Q: What are the two proteins, and how does the starting design sit?

A: The target is a DUF3168 domain-containing protein, possibly just one domain: MVEKTIKDYLQTSLGIPVRLEEEDNLGNEYVLIEKTGSGAEDHIKRATLAIQSYSMSLYGAAELNERVKEAMEKCIELDDICRCDLNSDYNYTDTSRKKYRYQAVFDIVHY

The starting binder is a nanobody: QVQLVESGGGLVQPGGSLRLSCAASGFTLDDYEMAWFRQAPGKEREGVSWLLIINGSATYVDSVKDRFTISRHNANNTVYLQMNMLKPEDTAIYYCAAIDIYAVAEDPEDNIYWGQGTQVTVSS

A model of the two together, with the target as the first chain:
Amino acid sequence: MVEKTIKDYLQTSLGIPVRLEEEDNLGNEYVLIEKTGSGAEDHIKRATLAIQSYSMSLYGAAELNERVKEAMEKCIELDDICRCDLNSDYNYTDTSRKKYRYQAVFDIVHY
Amino acid sequence: QVQLVESGGGLVQPGGSLRLSCAASGFTLDDYEMAWFRQAPGKEREGVSWLLIINGSATYVDSVKDRFTISRHNANNTVYLQMNMLKPEDTAIYYCAAIDIYAVAEDPEDNIYWGQGTQVTVSS
């Protein structure tokens, strides 16, 4: 699962909790990864990952989002990753849960 | 003190273009993350485009990417949204927002200043 590969990679790169689903007690800063799309053709797989950066402030979430984008620029160095393109990123504060959040969406080609 | 006034909305045919303006007063544009949101009837307000303060990038949701362009003109303290190739599903009230990314509030909505909105209708 490419999202598990990216989770492990980002957790090592960022040094903070990175998860594939919301959990209790993740602390003040953490990242969630959601796979929002996938496909396959001729042994080449595609995935769309929404990577959500949470912090105690909007500026903190924006800074964490920058660190996520920087780390993802290098994820093609992983054995199974062919391409990793930033689609878009934006302020994605969750007003219903009152959580400061940025979201970066990546299009990934992998084996 | 902080005020945002949108203009430029109206009725336009599918495939047409509009430019929305957001005139700001009471602050310097560079200090806030400027954004456009929209709300269609019966739907939640959704973000459309941002000028991210952390790096100065213009960003967009997928549904408007390559059709809409956000820009800032500091000389007149105004943010624009150029909307091209308009579709009926773009029909909404469009809101300008100034987001104080440095403020820390219990409710994140308290960090956002909103304009009054301007109606965009895309119809034959």

Numbering is sequential along each chain, not by antibody convention. All structures and outcomes here are computed, not measured.

The binder's CDR3 stretches from the target's helical Leu58 and Tyr59 to its loop at Thr93 to Tyr100. CDR2 and nearby framework meet the target's helical Glu66 and its strand at Asn87 to Tyr90. In CDR1, Glu33 hydrogen-bonds to target Asn91 and Tyr102.

Q: Would you expect changing the binder's isoleucine 99 to histidine, isoleucine 101 to phenylalanine and alanine 105 to leucine to loosen its hold?

A: Yes, the predicted hold loosens greatly, with no reliable placement. Ile101 originally nestles against target Leu58 and Tyr59, and Ile99 grazes Leu58. Three bulkier CDR3 side chains may crowd this region.

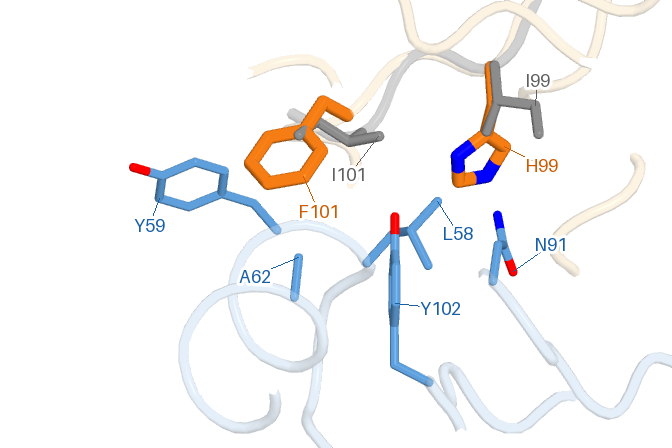
Binder Phe101 and His99, overlaid on the earlier pose near target Leu58 and Tyr59, with old side chains gray, new ones orange and target residues blue. The close-ups each come from a single predicted structure, whose polar contacts are dashed; the text counts only contacts that most of the models share.

Q: I'm worried tryptophan 50 to valine with isoleucine 101 to methionine might wreck binding. Should I be?

A: Yes, binding is predicted to worsen, and the pose is uncertain. Trp50 in CDR2 rests on target Tyr90, which valine may be too short to reach.

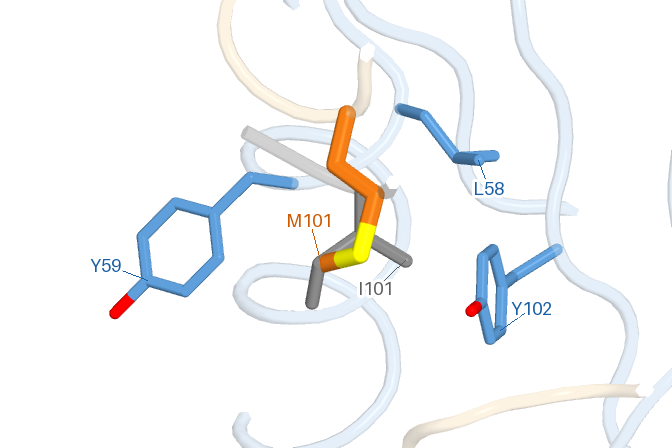
Binder isoleucine 101 to methionine, beside target Leu58 and Tyr59.

Q: What are leucine 52 to phenylalanine, alanine 105 to glycine and aspartate 107 to serine likely to do?

A: Likely diminish binding sharply, leaving no dependable pose. Leu52 only brushes the target, but Ala105's backbone hydrogen-bonds to target Tyr100 and Asp107 meets target Lys98. Added flexibility and lost charge could both matter.

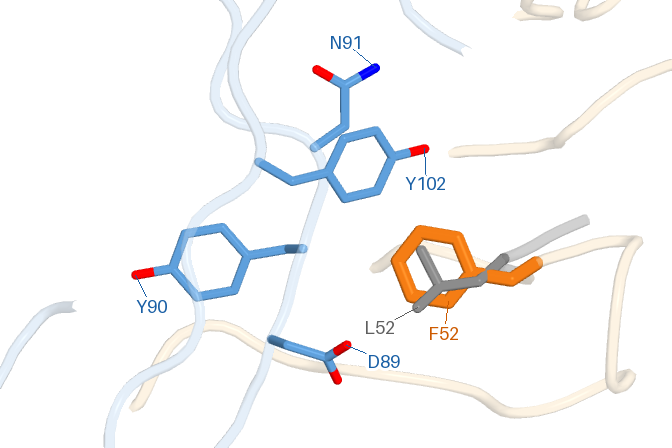
Binder leucine 52 to phenylalanine, overlaid on the earlier pose near target Asp89 and Tyr90.

Q: Is combining tryptophan 50 to glycine, threonine 59 to phenylalanine and isoleucine 101 to arginine harmful or helpful?

A: Very harmful, the prediction suggests, with no settled pose. The ring facing target Tyr90 goes, as does Thr59's hydroxyl by target Asp89's backbone, and a charge replaces the hydrophobic partner of target Leu58.

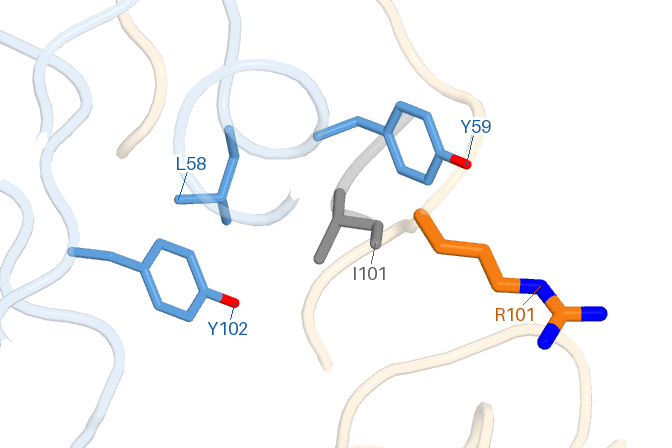
Binder isoleucine 101 to arginine, overlaid on the earlier pose near target Leu58 and Tyr59.

Q: With tryptophan 50 to phenylalanine, isoleucine 99 to threonine and isoleucine 101 to methionine, does the binder become less sticky?

A: No, it is predicted to become stickier, and this becomes the baseline. Phe50 keeps target Tyr90 and adds Asn91, Thr99 settles against target Leu58, and Met101's backbone now bonds to target Leu58 as well as Tyr59. Binder Ile54 and Asn55 let go of target Glu66. The smaller residues at 50 and 99 may allow closer seating, though no substitution is isolated.

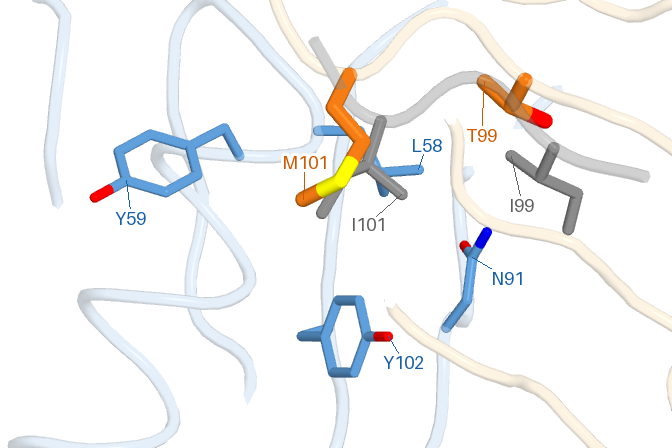
Binder Met101 and Thr99, beside target Leu58, Tyr59 and Asn91.

Q: What verdict would you give glutamate 33 to glycine, alanine 105 to glycine and glutamate 109 to serine?

A: Strongly unfavourable; predicted binding drops and the placement is unresolved. Glycine cannot reproduce Glu33's hydrogen bonds to target Asn91 and Tyr102, and serine may fall short of target Thr95.

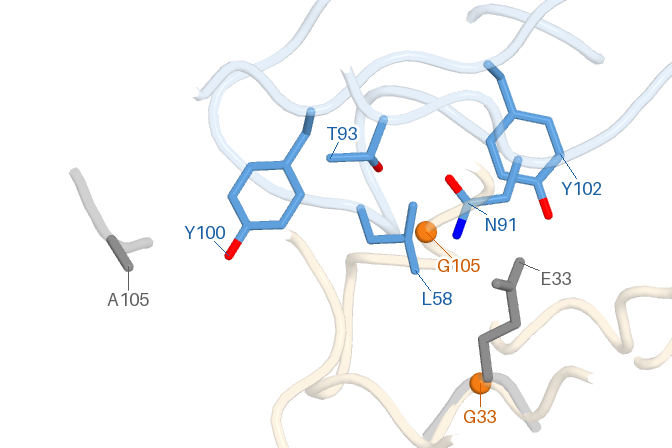
Binder Gly33 and Gly105, overlaid on the earlier pose near target Asn91, Tyr100 and Tyr102.

Q: Would you expect threonine 99 to glycine, aspartate 107 to tyrosine and proline 108 to alanine to loosen the hold?

A: Yes, the computed hold loosens greatly, without a trustworthy pose. The trial removes Thr99's side chain from target Leu58, Asp107's salt bridge to target Lys98, and the proline ring lying against target Thr93 and Lys98 to Tyr100.

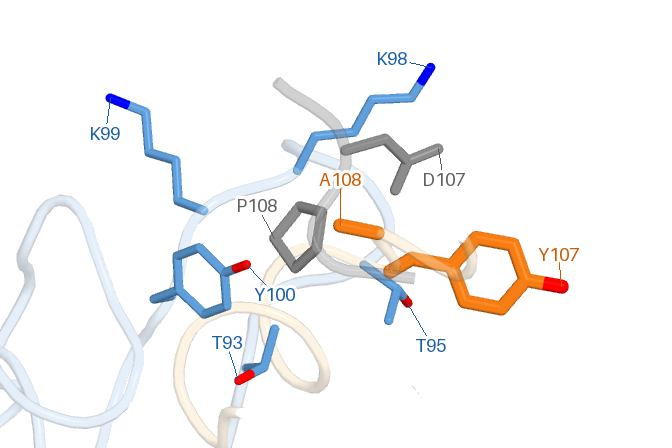
Binder Ala108 and Tyr107, overlaid on the earlier pose near target Lys98 and Tyr100.

Q: Should I worry about tyrosine 102 to histidine, alanine 103 to glycine and alanine 105 to leucine?

A: Yes, binding is predicted to worsen. His102 still meets target Tyr59, and Gly103 keeps the backbone bond to target Tyr100. Binder Glu33 loses its packing against target Asn91, but Ile54 gains contacts, so the cause is unclear.

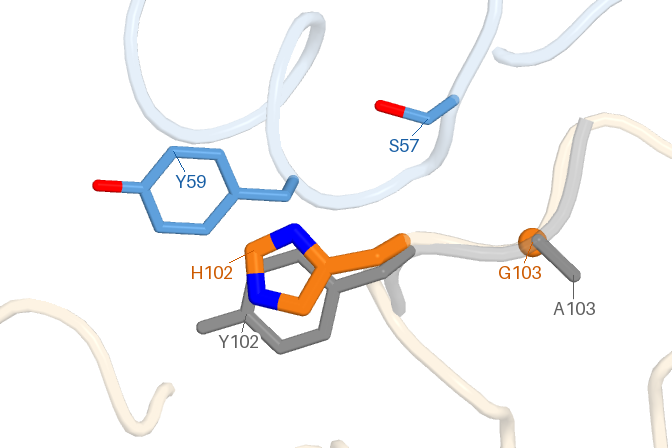
Binder Gly103 and His102, beside target Ser57 and Tyr59.

Q: What are alanine 103 to leucine, valine 104 to isoleucine and glutamate 109 to asparagine likely to do?

A: Likely diminish binding severely, with no credible pose. In the baseline, Ala103 bonds to target Tyr100, Val104 touches target Met56 and Glu109 reaches target Thr95. Extra bulk at 103 and 104 may not fit.

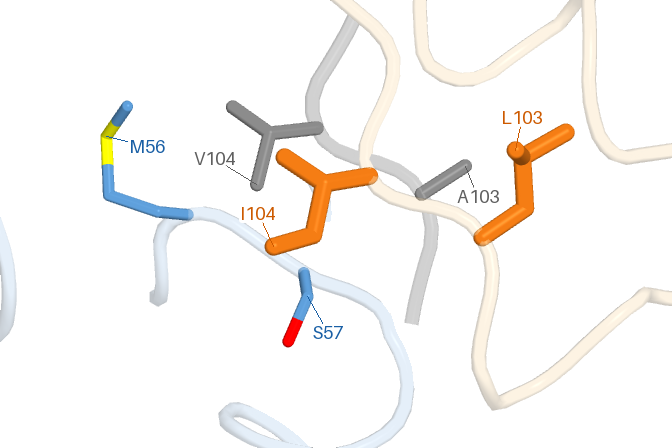
Binder Leu103 and Ile104, beside target Met56 and Ser57.

Q: Is leucine 52 to arginine with threonine 59 to aspartate harmful or helpful?

A: Very harmful, by prediction. Arg52 gains a salt bridge to target Asp89, but position 59 slips from that residue and binder Val61 leaves target Tyr90. Repulsion between the two aspartates may outweigh the bridge.

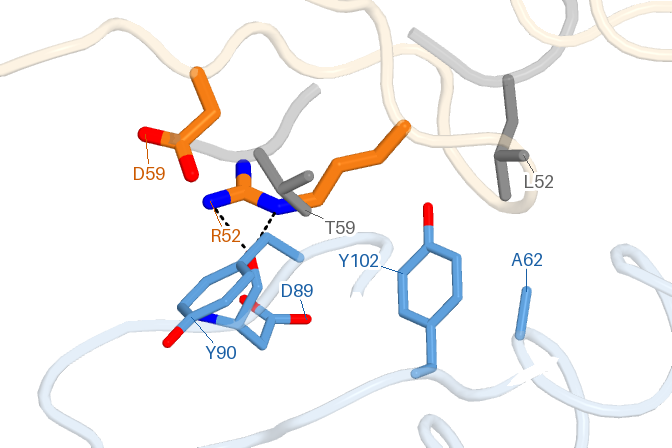
Binder Asp59 and Arg52, beside target Asp89 and Tyr90.

Q: With aspartate 107 to arginine and proline 108 to glutamine, does the binder become less sticky?

A: Yes, far less sticky in the model, which cannot place it reliably. A positive charge replaces target Lys98's salt-bridge partner, and losing proline probably relaxes CDR3.

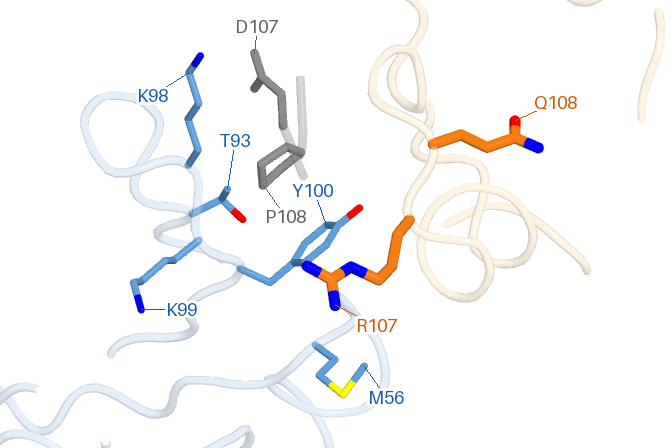
Binder Gln108 and Arg107, overlaid on the earlier pose near target Lys98 and Tyr100.

Q: What is your verdict on methionine 101 to isoleucine, valine 104 to threonine and proline 108 to isoleucine?

A: Strongly unfavourable; predicted binding falls and the pose is doubtful. Isoleucine already fits at 101 in the starting design, so suspicion falls on the new hydroxyl beside target Met56 and the lost proline.

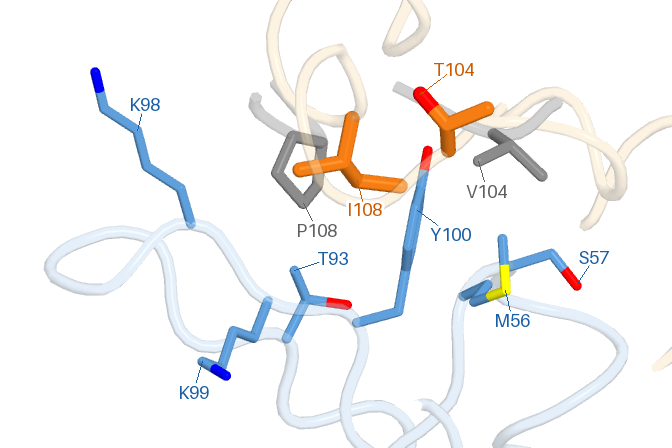
Binder Ile108 and Thr104, overlaid on the earlier pose near target Met56 and Tyr100.

Q: Would you expect serine 57 to arginine with methionine 101 to isoleucine to loosen the hold?

A: No, the predicted hold tightens greatly, making this the baseline. In CDR2, Ser57 only grazes target Glu66, whereas the long, positive Arg57 forms a salt bridge with it. Ile101 keeps methionine's contacts, binder Leu52 gains target Tyr59, and binder Tyr60 pairs backbones with target Asp89. Arginine looks the likelier cause, though it is not tried alone.

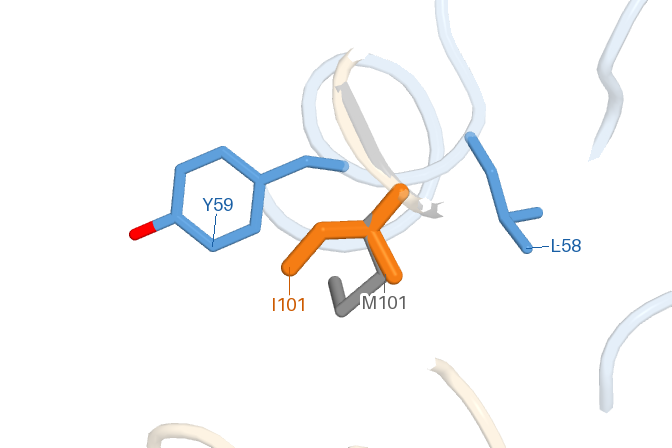
Binder methionine 101 to isoleucine, beside target Leu58 and Tyr59.

Q: Might valine 104 to aspartate, alanine 105 to proline and proline 108 to isoleucine wreck binding?

A: Yes, binding is predicted to worsen badly. None of the three keeps a stable target contact, the binder shifts, and Arg57's salt bridge breaks. Aspartate probably suits the hydrophobic target Met56 poorly.

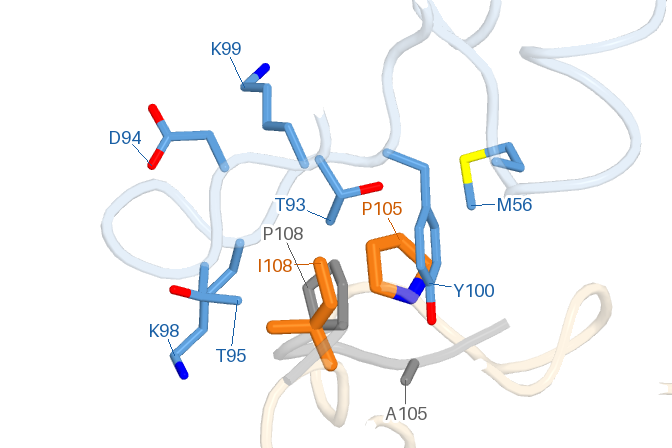
Binder Ile108 and Pro105, beside target Met56, Thr93 and Tyr100.

Q: What are just valine 104 to aspartate and alanine 105 to proline likely to do?

A: Likely diminish binding sharply, leaving no convincing pose. This pair is damaging even with Pro108 intact, perhaps through charge beside target Met56 or a constrained backbone near target Tyr100.

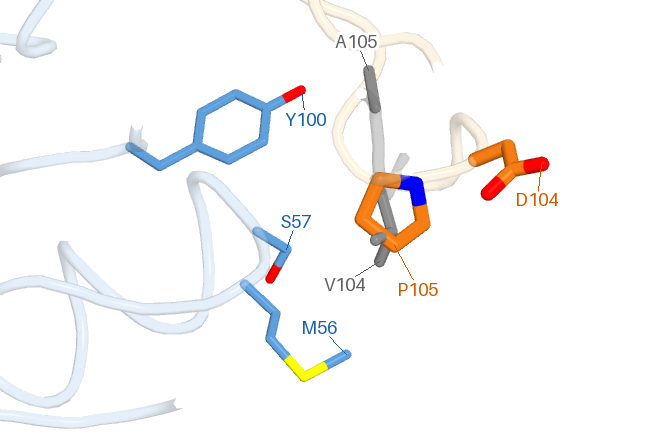
Binder Pro105 and Asp104, overlaid on the earlier pose near target Met56 and Tyr100.

Q: Is phenylalanine 50 to leucine with valine 104 to isoleucine harmful or helpful?

A: Very harmful, the model suggests. Leu50 still touches target Tyr90 and Asn91, and Ile104 target Met56, but the binder shifts and Arg57 loses target Glu66. Shape seems to matter beyond hydrophobicity.

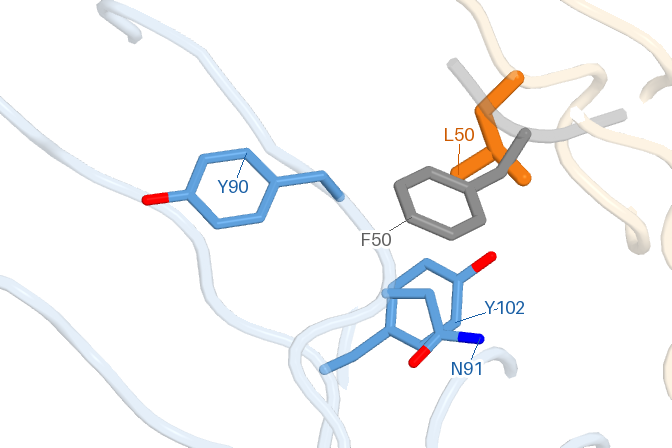
Binder phenylalanine 50 to leucine, beside target Tyr90 and Asn91.

Q: With phenylalanine 50 to tyrosine and glutamate 109 to threonine, does the binder become less sticky?

A: Yes, it is predicted to be far less sticky. Tyr50 adds a hydrogen bond to target Asn91's backbone, but the shorter Thr109 scarcely reaches target Thr95, and Asp107's salt bridge to target Lys98 disappears. Those losses may outweigh the gain.

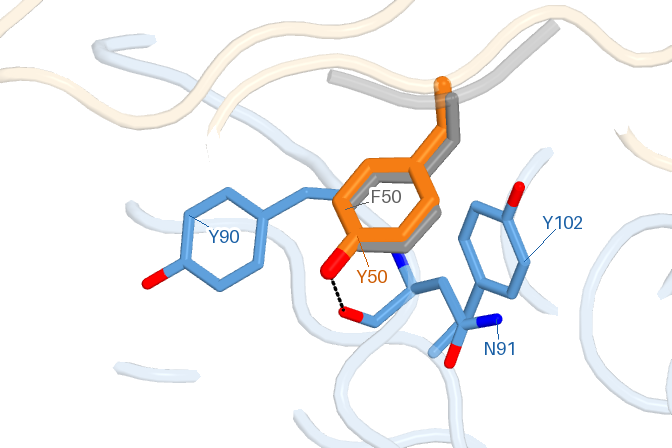
Binder phenylalanine 50 to tyrosine, beside target Tyr90 and Asn91.

Q: What verdict would you give alanine 105 to proline, glutamate 106 to aspartate and proline 108 to isoleucine?

A: Strongly unfavourable; predicted binding goes down. Pro105 leans on target Tyr100 and Ile108 keeps proline's partners, but Asp106 loses a faint contact with target Lys98. Binder Asp107 no longer nestles against that lysine and Glu109 leaves target Thr95, suggesting a reshaped CDR3.

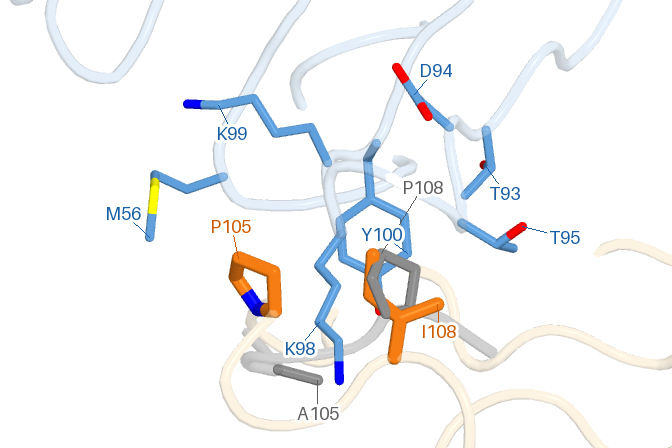
Binder Ile108 and Pro105, beside target Thr95, Lys98 and Tyr100.

Q: Which design comes out best?

A: The one carrying tryptophan 50 to phenylalanine, serine 57 to arginine and isoleucine 99 to threonine, with position 101 back at isoleucine. Its interface is confidently modelled, and its predicted binding far exceeds the starting design's.

Its sequence is: QVQLVESGGGLVQPGGSLRLSCAASGFTLDDYEMAWFRQAPGKEREGVSFLLIINGRATYVDSVKDRFTISRHNANNTVYLQMNMLKPEDTAIYYCAATDIYAVAEDPEDNIYWGQGTQVTVSS

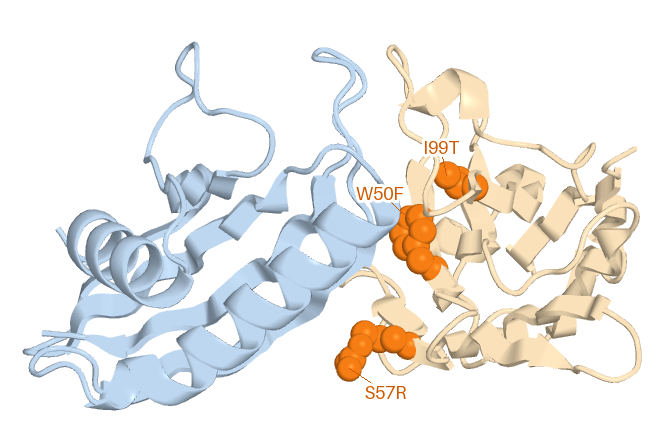
The final complex, target pale blue and binder pale orange, with side chains differing from the start as orange spheres.

Q: What does this target want from a binder?

A: The predictions favour phenylalanine at binder position 50 against target Tyr90, threonine at 99 against target Leu58, and a hydrophobic residue at 101 whose backbone bonds to target Leu58 and Tyr59. They favour complementary charges, Arg57 for target Glu66 and Asp107 for target Lys98, along with Glu33's hydrogen bonds to target Asn91 and Tyr102. CDR3 fares best with small residues at 103 and 105, valine against target Met56, proline at 108 and glutamate at 109.

They disfavour losing the ring at 50, placing acids beside target Asp89 or Met56, and adding bulk, glycine or proline to CDR3. Because substitutions come in groups, each preference is an inference, and a new salt bridge or hydrogen bond may not pay if existing contacts give way.